User: The target is a glutaredoxin from Gammaproteobacteria, one of a family of small enzymes that carry out thiol-disulfide chemistry. Its sequence is: MNSKTLLLYSGDGCHLCDQAKDIVFQVLPADWRLEEISIRGVPELEARYGVRIPVIAIAGGEEKGWPFTAGQVRKMVGMSEA
The starting design is a 73-residue minibinder: SAAYEYGYYLQYIMKKAAEIRKEDPEGAREYLLKKAREKAKELGLEVSEEMLEELGEDLDDSSPEDYPPPPEQ

A model of the two together, with the target as the first chain:
């Protein structure tokens, strides 16, 4: 039983994050949603993710830092615990 | 910012490493990790050995076409 929500940790004004969203939406299944979370102004998130943003994650599951590919995203969400 | 510049750079060297890997897999990994470490130092960023190991593992599943070409003007 998965959450069907993919988290995207991002920053302000980031063309790289736009690329990341394009990649995600190429492969994100229709019953999944993307929730974007800004790390700006949240020190714990900046420390954890700031070097590798954009970062995708599944709550209670895997995290994947940039750079990532459509195939990697597909594997991550499609492997919803086979 | 330094993190965004690093992210663009990592995408670039991953594409280059994937190209090198076609003929020299060990060299590709060495290129990737060397460049990732050098750039992090240049930008004043700290990267863990775990992050670098993950990049190398990602390379094993990559091809150059997985990464977008540079944007046109």
């Amino acid at each position: 039983m998965n959450s069907k929500t993919l988290l995207l940790y991002s920053g302000d004004g980031c063309h790289l994050c736009d690329q990341a969203k394009d990649i995600v939406f190429q492969v994100l299944p229709a019953d999944w949603r993307l929730e974007e979370i800004s790390i700006r102004g949240v020190p714990e998130l900046e420390a954890r993710y700031g070097v590798r943003i954009p970062v995708i994650a599944i709550a209670g599951g895997e995290e994947k830092g940039w750079p990532f590919t459509a195939g990697q995203v597909r594997k991550m969400v499609g492997m919803s615990e086979a | 910012s330094a993190a965004y510049e690093y992210g663009y750079y990592l995408q670039y060297i991953m594409k280059k490493a994937a190209e090198i890997r076609k003929e020299d897999p060990e060299g590709a990994r060495e290129y990737l990790l060397k460049k990732a470490r050098e750039k992090a130092k240049e930008l004043g960023l700290e990267v863990s050995e775990e992050m670098l190991e993950e990049l190398g593992e990602d390379l094993d599943d990559s091809s150059p076409e997985d990464y977008p070409p540079p944007p046109e003007q």
What does the binding site look like?

Advisor: It is a mixed surface. The target's His15, Leu16, Gln19 and Ile23 lie along one helix. Val51 and Ile53 add a greasy patch, with Arg52 between them. Lys64 and Gly65 lead into Trp66, Pro67, Phe68 and Thr69, and Gln72 sits on the helix beyond. The binder covers this with its first helix, its third helix and the tail that follows. Every structure and every verdict here comes from computation; nothing has been measured.

User: The first round has three mutations: tyrosine in place of Ala3, serine in place of Asp58 and phenylalanine in place of Tyr67. What did the old residues do?

Advisor: Ala3, on the first helix, only brushes the target's Gly50 and Val51. Asp58, on the third helix, forms a salt bridge with Lys64, and Tyr67, in the tail, rests against Thr69. Together the mutations are predicted to strengthen binding, so all three carry forward. Tyr3 now covers Gly50, Val51 and Ile53. Ser58 hydrogen-bonds to Lys64 and Gln72, and Phe67 stays on Thr69. The larger aromatic surface at position 3 probably contributes, though the three changes can't be separated.

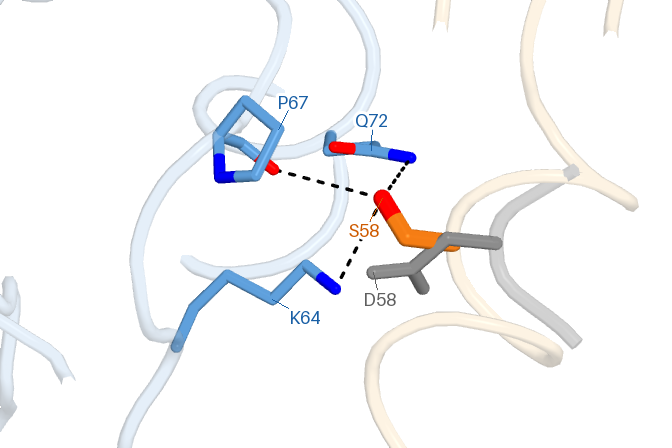
Serine in place of the binder's Asp58, near the target's Lys64, Pro67 and Gln72 (old side chain gray, new one orange, target residues blue). The close-ups each come from a single predicted structure, whose polar contacts are dashed; the discussion ignores those that don't recur across predictions.

User: Next, asparagine replaces Met51, and asparagine also replaces the new Ser58. Does the parent gain from that?

Advisor: Met51, on the third helix, lies against the target's Val51 and Arg52, while Ser58 bonds to Lys64 and Gln72. The pair is computed to be favorable and becomes the parent. Asn51 makes only slight contact with Val51 and Arg52. Asn58, however, keeps its bond to Lys64 and reaches the backbone of Gly65 and Pro67. Its longer polar side chain may make up for the contact lost at 51.

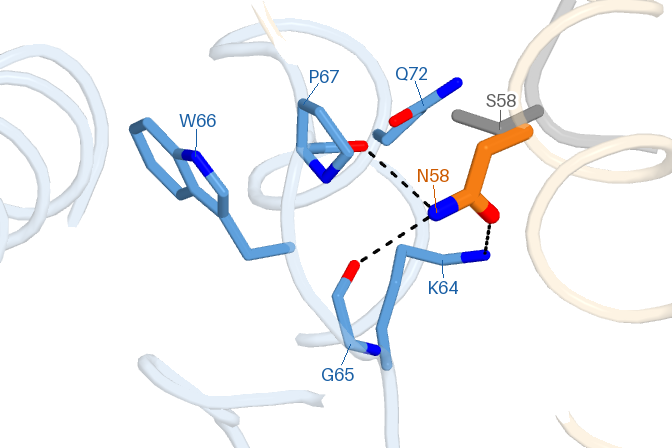
Asparagine in place of the binder's Ser58, near the target's Lys64, Gly65, Trp66, Pro67 and Gln72.

User: Now tryptophan in place of Tyr8 and isoleucine in place of Ser62?

Advisor: Tyr8, on the first helix, sits on the target's His15 and Leu16 and hydrogen-bonds to the backbone of Leu16. Ser62, at the end of the third helix, hardly meets Thr69 and Gln72. This version is less likely to bind, by the model, so the parent stays. Trp8 just grazes Leu16, Ile62 rests on Thr69, and Asn58 loses its bond to Lys64. Those lost polar contacts may matter, but the round doesn't say which mutation is to blame.

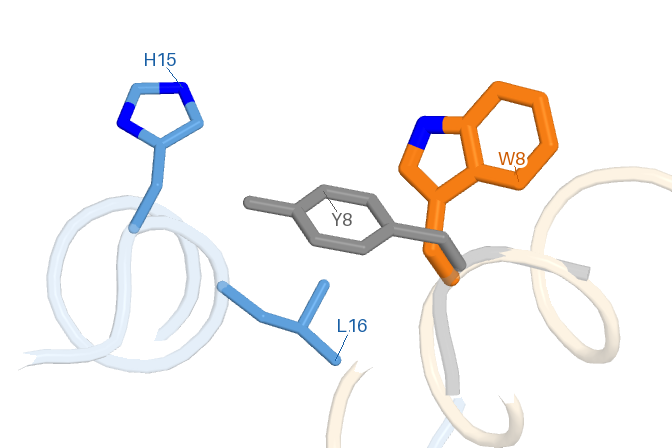
Tryptophan in place of the binder's Tyr8, near the target's His15 and Leu16.

User: What about isoleucine in place of Leu10 and leucine in place of Met14?

Advisor: Both old residues are on the first helix and lean on the target's Pro67. The swap is expected to hurt badly, and the parent is kept. The contacts don't explain it: Ile10 and Leu14 still touch Pro67, and the one listed loss is a hydrogen bond between the binder's Asp61 and Gln72.

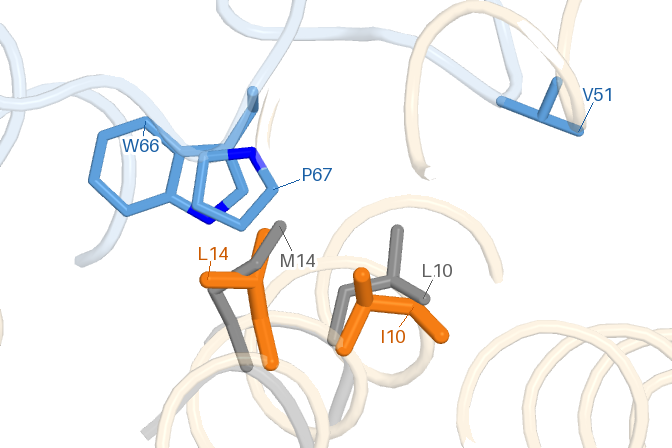
Isoleucine in place of Leu10 and leucine in place of Met14 on the binder, near the target's Val51, Trp66 and Pro67.

User: Then three on the first helix: asparagine in place of Tyr3, valine in place of Tyr8 and methionine in place of Leu10.

Advisor: Tyr3 covers the target's Gly50, Val51 and Ile53, Tyr8 holds His15 and Leu16, and Leu10 meets Pro67. The set is predicted to be harmful, and the parent doesn't change. Asn3 bonds to the backbone of Gly50 but keeps only Ile53 as a packing partner. Val8 scarcely reaches Leu16, while Met10 remains on Pro67. The likely cost is the aromatic surface lost at 3 and 8.

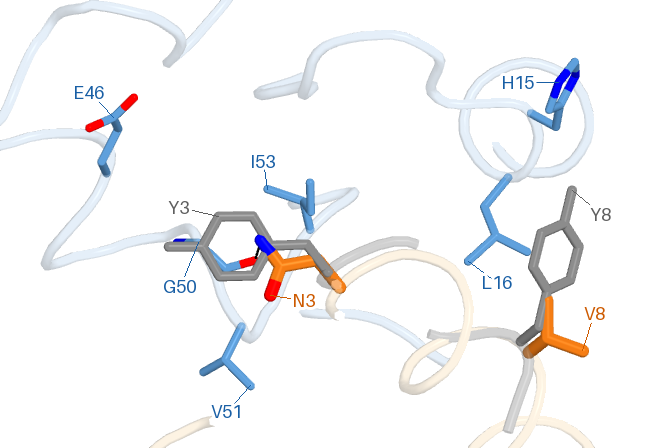
Asparagine in place of Tyr3 and valine in place of Tyr8 on the binder, near the target's His15, Leu16, Glu46, Gly50, Val51 and Ile53.

User: Suppose methionine replaces Tyr6, phenylalanine replaces Leu45 and arginine replaces Glu46?

Advisor: Tyr6, on the first helix, and Leu45, in the loop before the third, both press on the target's Val51, which Glu46 merely skims. Binding is predicted to weaken sharply, and these mutations are dropped. Met6 and Phe45 still press on Val51, and Arg46 still skims it. The binder's Val47 does lose its place there, but that seems too little to account for so large a drop.

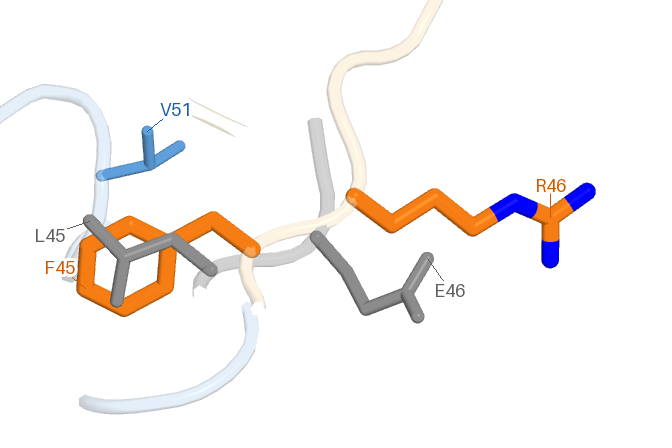
Phenylalanine in place of Leu45 and arginine in place of Glu46 on the binder, near the target's Val51.

User: The next round puts phenylalanine in place of Tyr4, asparagine in place of Gln11 and leucine in place of Phe67.

Advisor: Tyr4 touches the target's Gly11, Cys14, Cys17 and Ile53 and hydrogen-bonds to the backbone of Gly11. Gln11 bonds to Gln19, and Phe67 sits on Thr69. The trio is computed to be unfavorable, leaving the parent in place. Phe4 contacts Cys14 and Leu16, Asn11 touches Trp66 instead of bonding to Gln19, and Leu67 is nearly off Thr69. Phenylalanine has no hydroxyl to replace the lost bond, which is one plausible cost among several.

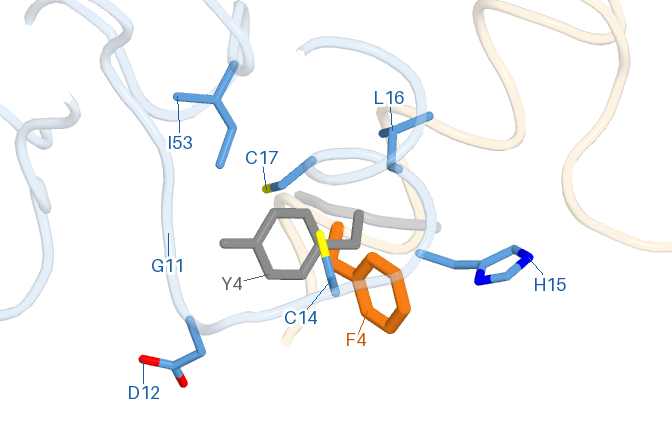
Phenylalanine in place of the binder's Tyr4, near the target's Gly11, Asp12, Cys14, His15, Leu16, Cys17 and Ile53.

User: And valine in place of Tyr3, with phenylalanine in place of both Asn51 and Asn58?

Advisor: Tyr3 covers Gly50, Val51 and Ile53 on the target, Asn51 makes light contact with Val51 and Arg52, and Asn58 bonds to Lys64 and to the backbone around it. This combination is far less likely to bind, by the model, and is set aside. The binder can't be placed with confidence, so there are no new contacts to read. One likely problem is that phenylalanine at 58 can't make the side-chain hydrogen bonds asparagine made.

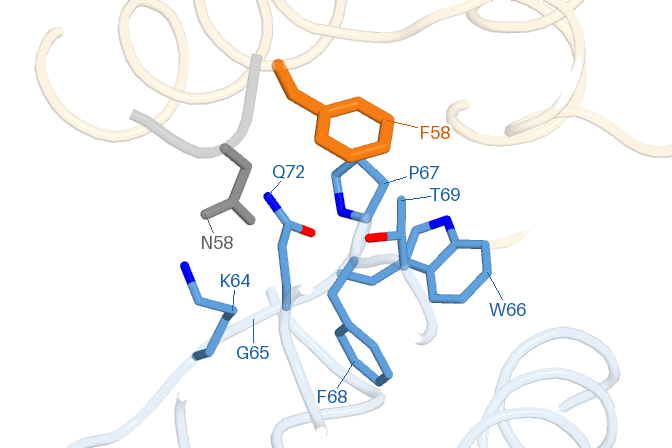
Phenylalanine in place of the binder's Asn58, near the target's Lys64, Gly65, Trp66, Pro67, Phe68, Thr69 and Gln72.

User: How about histidine in place of Tyr3, histidine in place of Gln11 and asparagine in place of Asp66?

Advisor: Tyr3 has the same three partners as before, Gln11 bonds to the target's Gln19, and Asp66, in the tail, rests on Thr69. The round is expected to hurt a great deal, so the parent survives. His3 retains only Val51, His11 loses the bond to Gln19, and Asn66 still rests on Thr69. The smaller, more polar ring at 3 probably covers the greasy patch less well.

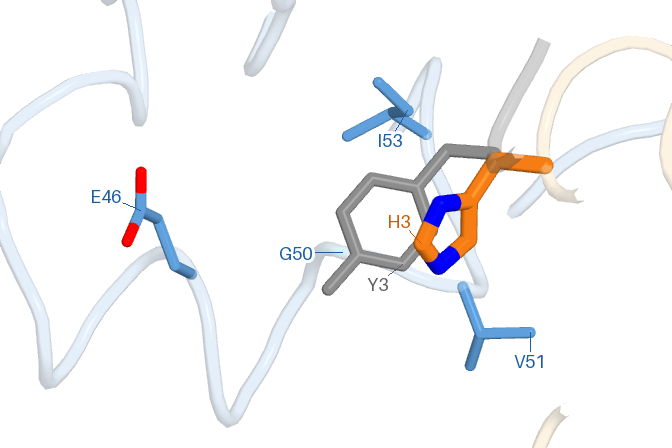
Histidine in place of the binder's Tyr3, near the target's Glu46, Gly50, Val51 and Ile53.

User: What if phenylalanine replaces Tyr3 and alanine replaces Asp61?

Advisor: Tyr3 again covers Gly50, Val51 and Ile53, and Asp61, on the third helix, hydrogen-bonds to the target's Gln72. The pair is predicted to weaken binding, and the parent remains. Phe3 keeps all three partners. Ala61 still touches Gln72 but has no polar group to bond with it, and Asn58 also loses Lys64. The lost polar contacts are the likelier cause, though Phe3 isn't cleared.

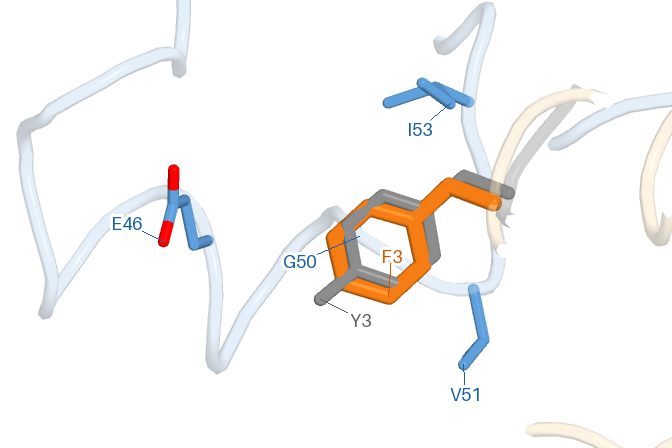
Phenylalanine in place of the binder's Tyr3, near the target's Glu46, Gly50, Val51 and Ile53.

User: Then asparagine in place of Gly7, threonine in place of Leu10 and tyrosine in place of Gln11?

Advisor: Gly7, on the first helix, bonds through its backbone to the target's Trp66. Leu10 meets Pro67, and Gln11 bonds to Gln19. The trio is computed to be strongly unfavorable, so nothing carries over. The model finds no dependable placement for the binder. A side chain at 7 may crowd a spot where glycine has none, but the other two changes could also be at fault.

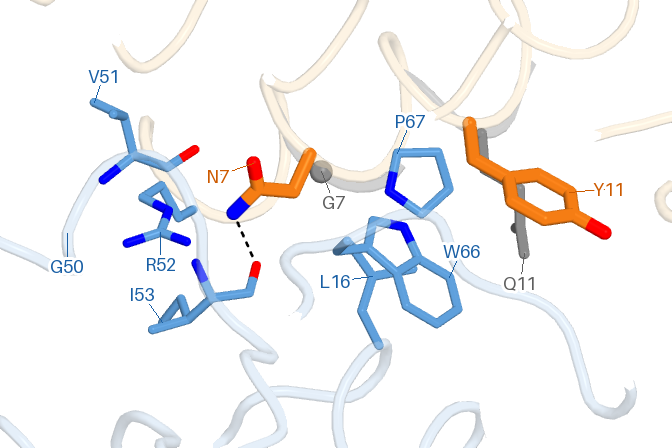
Asparagine in place of Gly7 and tyrosine in place of Gln11 on the binder, near the target's Leu16, Gly50, Val51, Arg52, Ile53, Trp66 and Pro67.

User: Next come glutamate in place of Tyr8, asparagine in place of Gln11 and aspartate in place of Glu54.

Advisor: Tyr8 sits on the target's His15 and Leu16, and Gln11 bonds to Gln19. Glu54, on the third helix, forms a salt bridge with Arg52 and bonds to the backbone of Gly65. These mutations are predicted to be very harmful, and the parent holds. Glu8 bonds to His15, Asn11 bonds to Gln19 and Trp66, and Asp54 keeps Arg52 but loses Gly65. A charged group is probably a poor match for Leu16, and aspartate is shorter than glutamate.

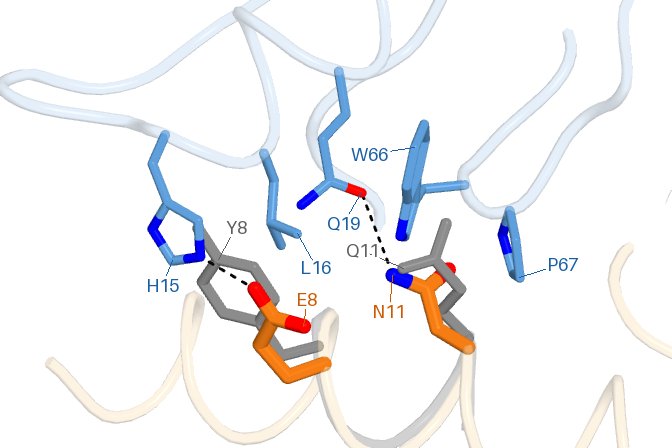
Asparagine in place of Gln11 and glutamate in place of Tyr8 on the binder, near the target's His15, Leu16, Gln19, Trp66 and Pro67.

User: Now tryptophan in place of Tyr8 again, with serine back in place of Asn58 and glutamate in place of Asp66.

Advisor: Tyr8 holds His15 and Leu16, Asn58 bonds to Lys64 and nearby backbone, and Asp66 rests on the target's Thr69. This set is predicted to be helpful, and all three mutations enter the parent. Trp8 lies on Leu16, Ser58 bonds to Lys64, Gln72 and the backbone of Pro67, and Glu66 only grazes Thr69. Tyr4 shifts onto His15 and Leu16. A broad aromatic suits the greasy Leu16, but the gain belongs to the set.

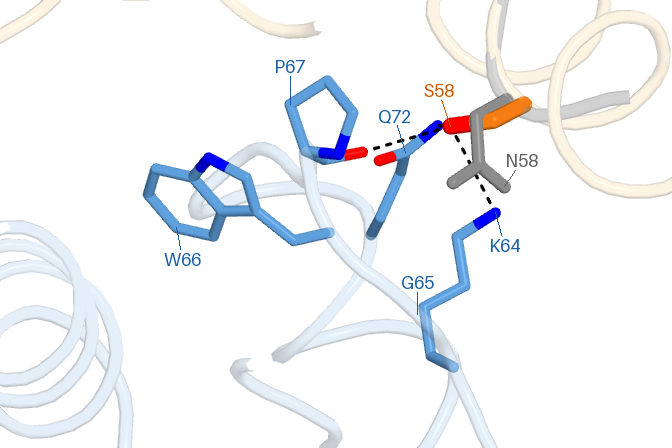
Serine in place of the binder's Asn58, near the target's Lys64, Gly65, Trp66, Pro67 and Gln72.

User: From that parent, glutamate replaces Lys41, isoleucine replaces Ser62 and asparagine replaces Ser63?

Advisor: Lys41, on the second helix, and Ser63 have no lasting contact with the target, and Ser62 just skims Thr69 and Gln72. The round is expected to hurt badly, so the parent stands. Ile62 does gain a hold on Thr69 and Gln72, but Ser58 loses its bond to the backbone of Pro67. A greasy side chain beside polar partners may be a poor trade.

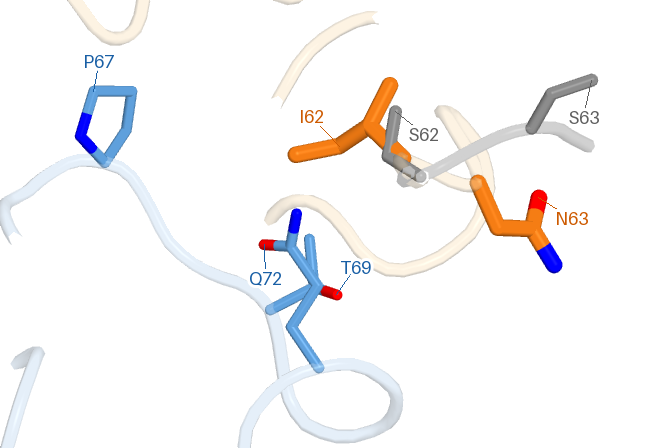
Isoleucine in place of Ser62 and asparagine in place of Ser63 on the binder, near the target's Pro67, Thr69 and Gln72.

User: And with just glutamate in place of Lys41 and isoleucine in place of Ser62?

Advisor: The old contacts are the same: none for Lys41, faint ones for Ser62. Even without the change at 63, the pair is much less likely to bind, by the model, and is rejected. Ile62 sits on the target's Gln72, while Gln11 loses its bond to Gln19 and Ser58 again loses the Pro67 backbone. The added greasy contact doesn't appear to pay for those polar losses.

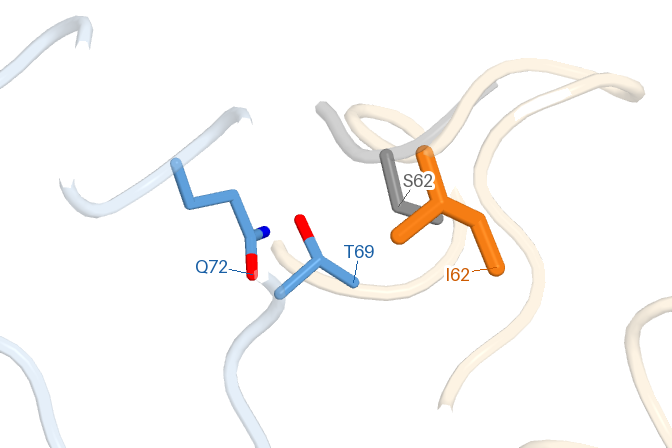
Isoleucine in place of the binder's Ser62, alongside glutamate in place of Lys41, near the target's Thr69 and Gln72.

User: What if lysine in place of Glu46 joins those two mutations?

Advisor: Glu46 only skims the target's Val51, and the other two start as before. The trio is computed to be highly unfavorable, and the parent is unchanged. Lys46 makes no better contact than Glu46 did. Ile62 reaches Thr69 and Gln72, yet Ser58 once more loses the backbone of Pro67, the same likely cost.

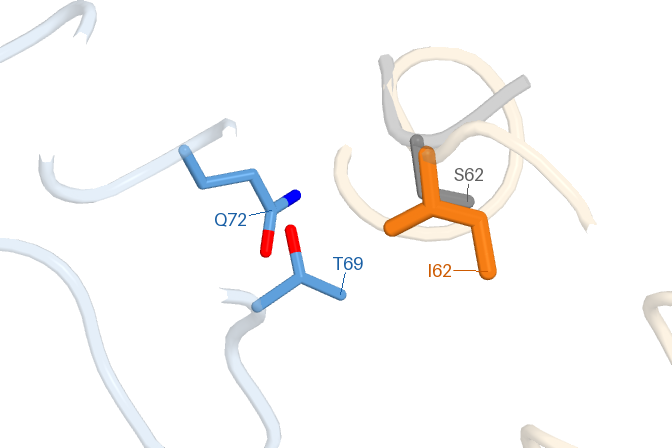
Isoleucine in place of the binder's Ser62, alongside lysine in place of Glu46, near the target's Thr69 and Gln72.

User: Finally, methionine in place of Ile20 and isoleucine in place of Ser62?

Advisor: Ile20, on the first helix, has no steady contact with the target, and Ser62 has its usual faint ones. Binding is predicted to weaken greatly, so both are discarded. Met20 still touches nothing, and Ile62 rests on Thr69. Ser58 loses its backbone bond to Gln72, so isoleucine at 62 again coincides with fewer polar contacts nearby.

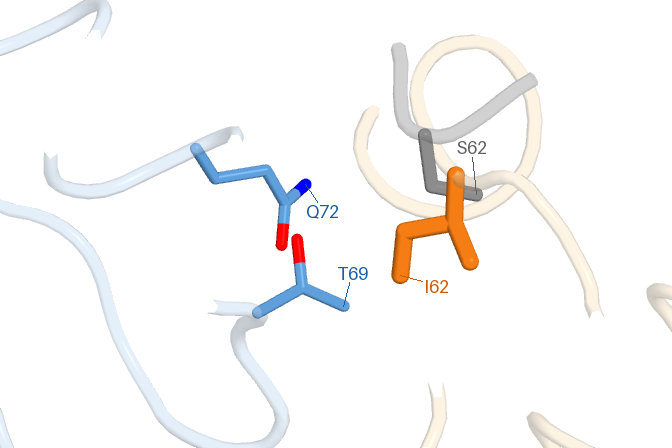
Isoleucine in place of the binder's Ser62, alongside methionine in place of Ile20, near the target's Thr69 and Gln72.

User: Which design comes out best?

Advisor: The parent from the round that brought in Trp8, Ser58 and Glu66. It also carries Tyr3, Asn51 and Phe67, and is predicted to be far better than the start: SAYYEYGWYLQYIMKKAAEIRKEDPEGAREYLLKKAREKAKELGLEVSEENLEELGESLDDSSPEEFPPPPEQ

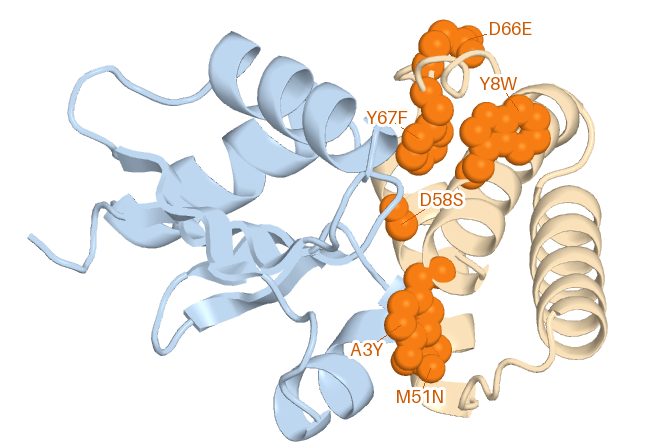
The whole final complex, with the target pale blue, the binder pale orange and the side chains that differ from the start shown as orange spheres.

User: So what does this target want from a binder?

Advisor: The predictions favor an aromatic first helix. Tyr3 covers the target's Gly50, Val51 and Ile53, and Tyr4 and Trp8 cover the area around Leu16. At 3, asparagine, valine and histidine all came in losing sets; so did phenylalanine, despite keeping the contacts. At 8, tyrosine also served, while valine and glutamate appeared only in losing sets.

Keep Gly7 for its backbone bond to Trp66, Leu10 near Pro67 and Gln11 for Gln19 and Trp66. No replacement tried at those positions was in a winning round, though none was tested alone.

On the third helix, position 58 wants a small polar side chain: serine and asparagine both did well near Lys64 and Gln72, and phenylalanine came in a failed set. Glu54 suits the positive Arg52. Leave Ser62 polar, since isoleucine there lost in every round, always with a companion mutation. In the tail, Phe67 against Thr69 is favored over leucine, again with some doubt.

The broader lesson is to put broad aromatics on the greasy patches, keep polar groups by Lys64 and Gln72, and not assume that added greasy contact means stronger predicted binding.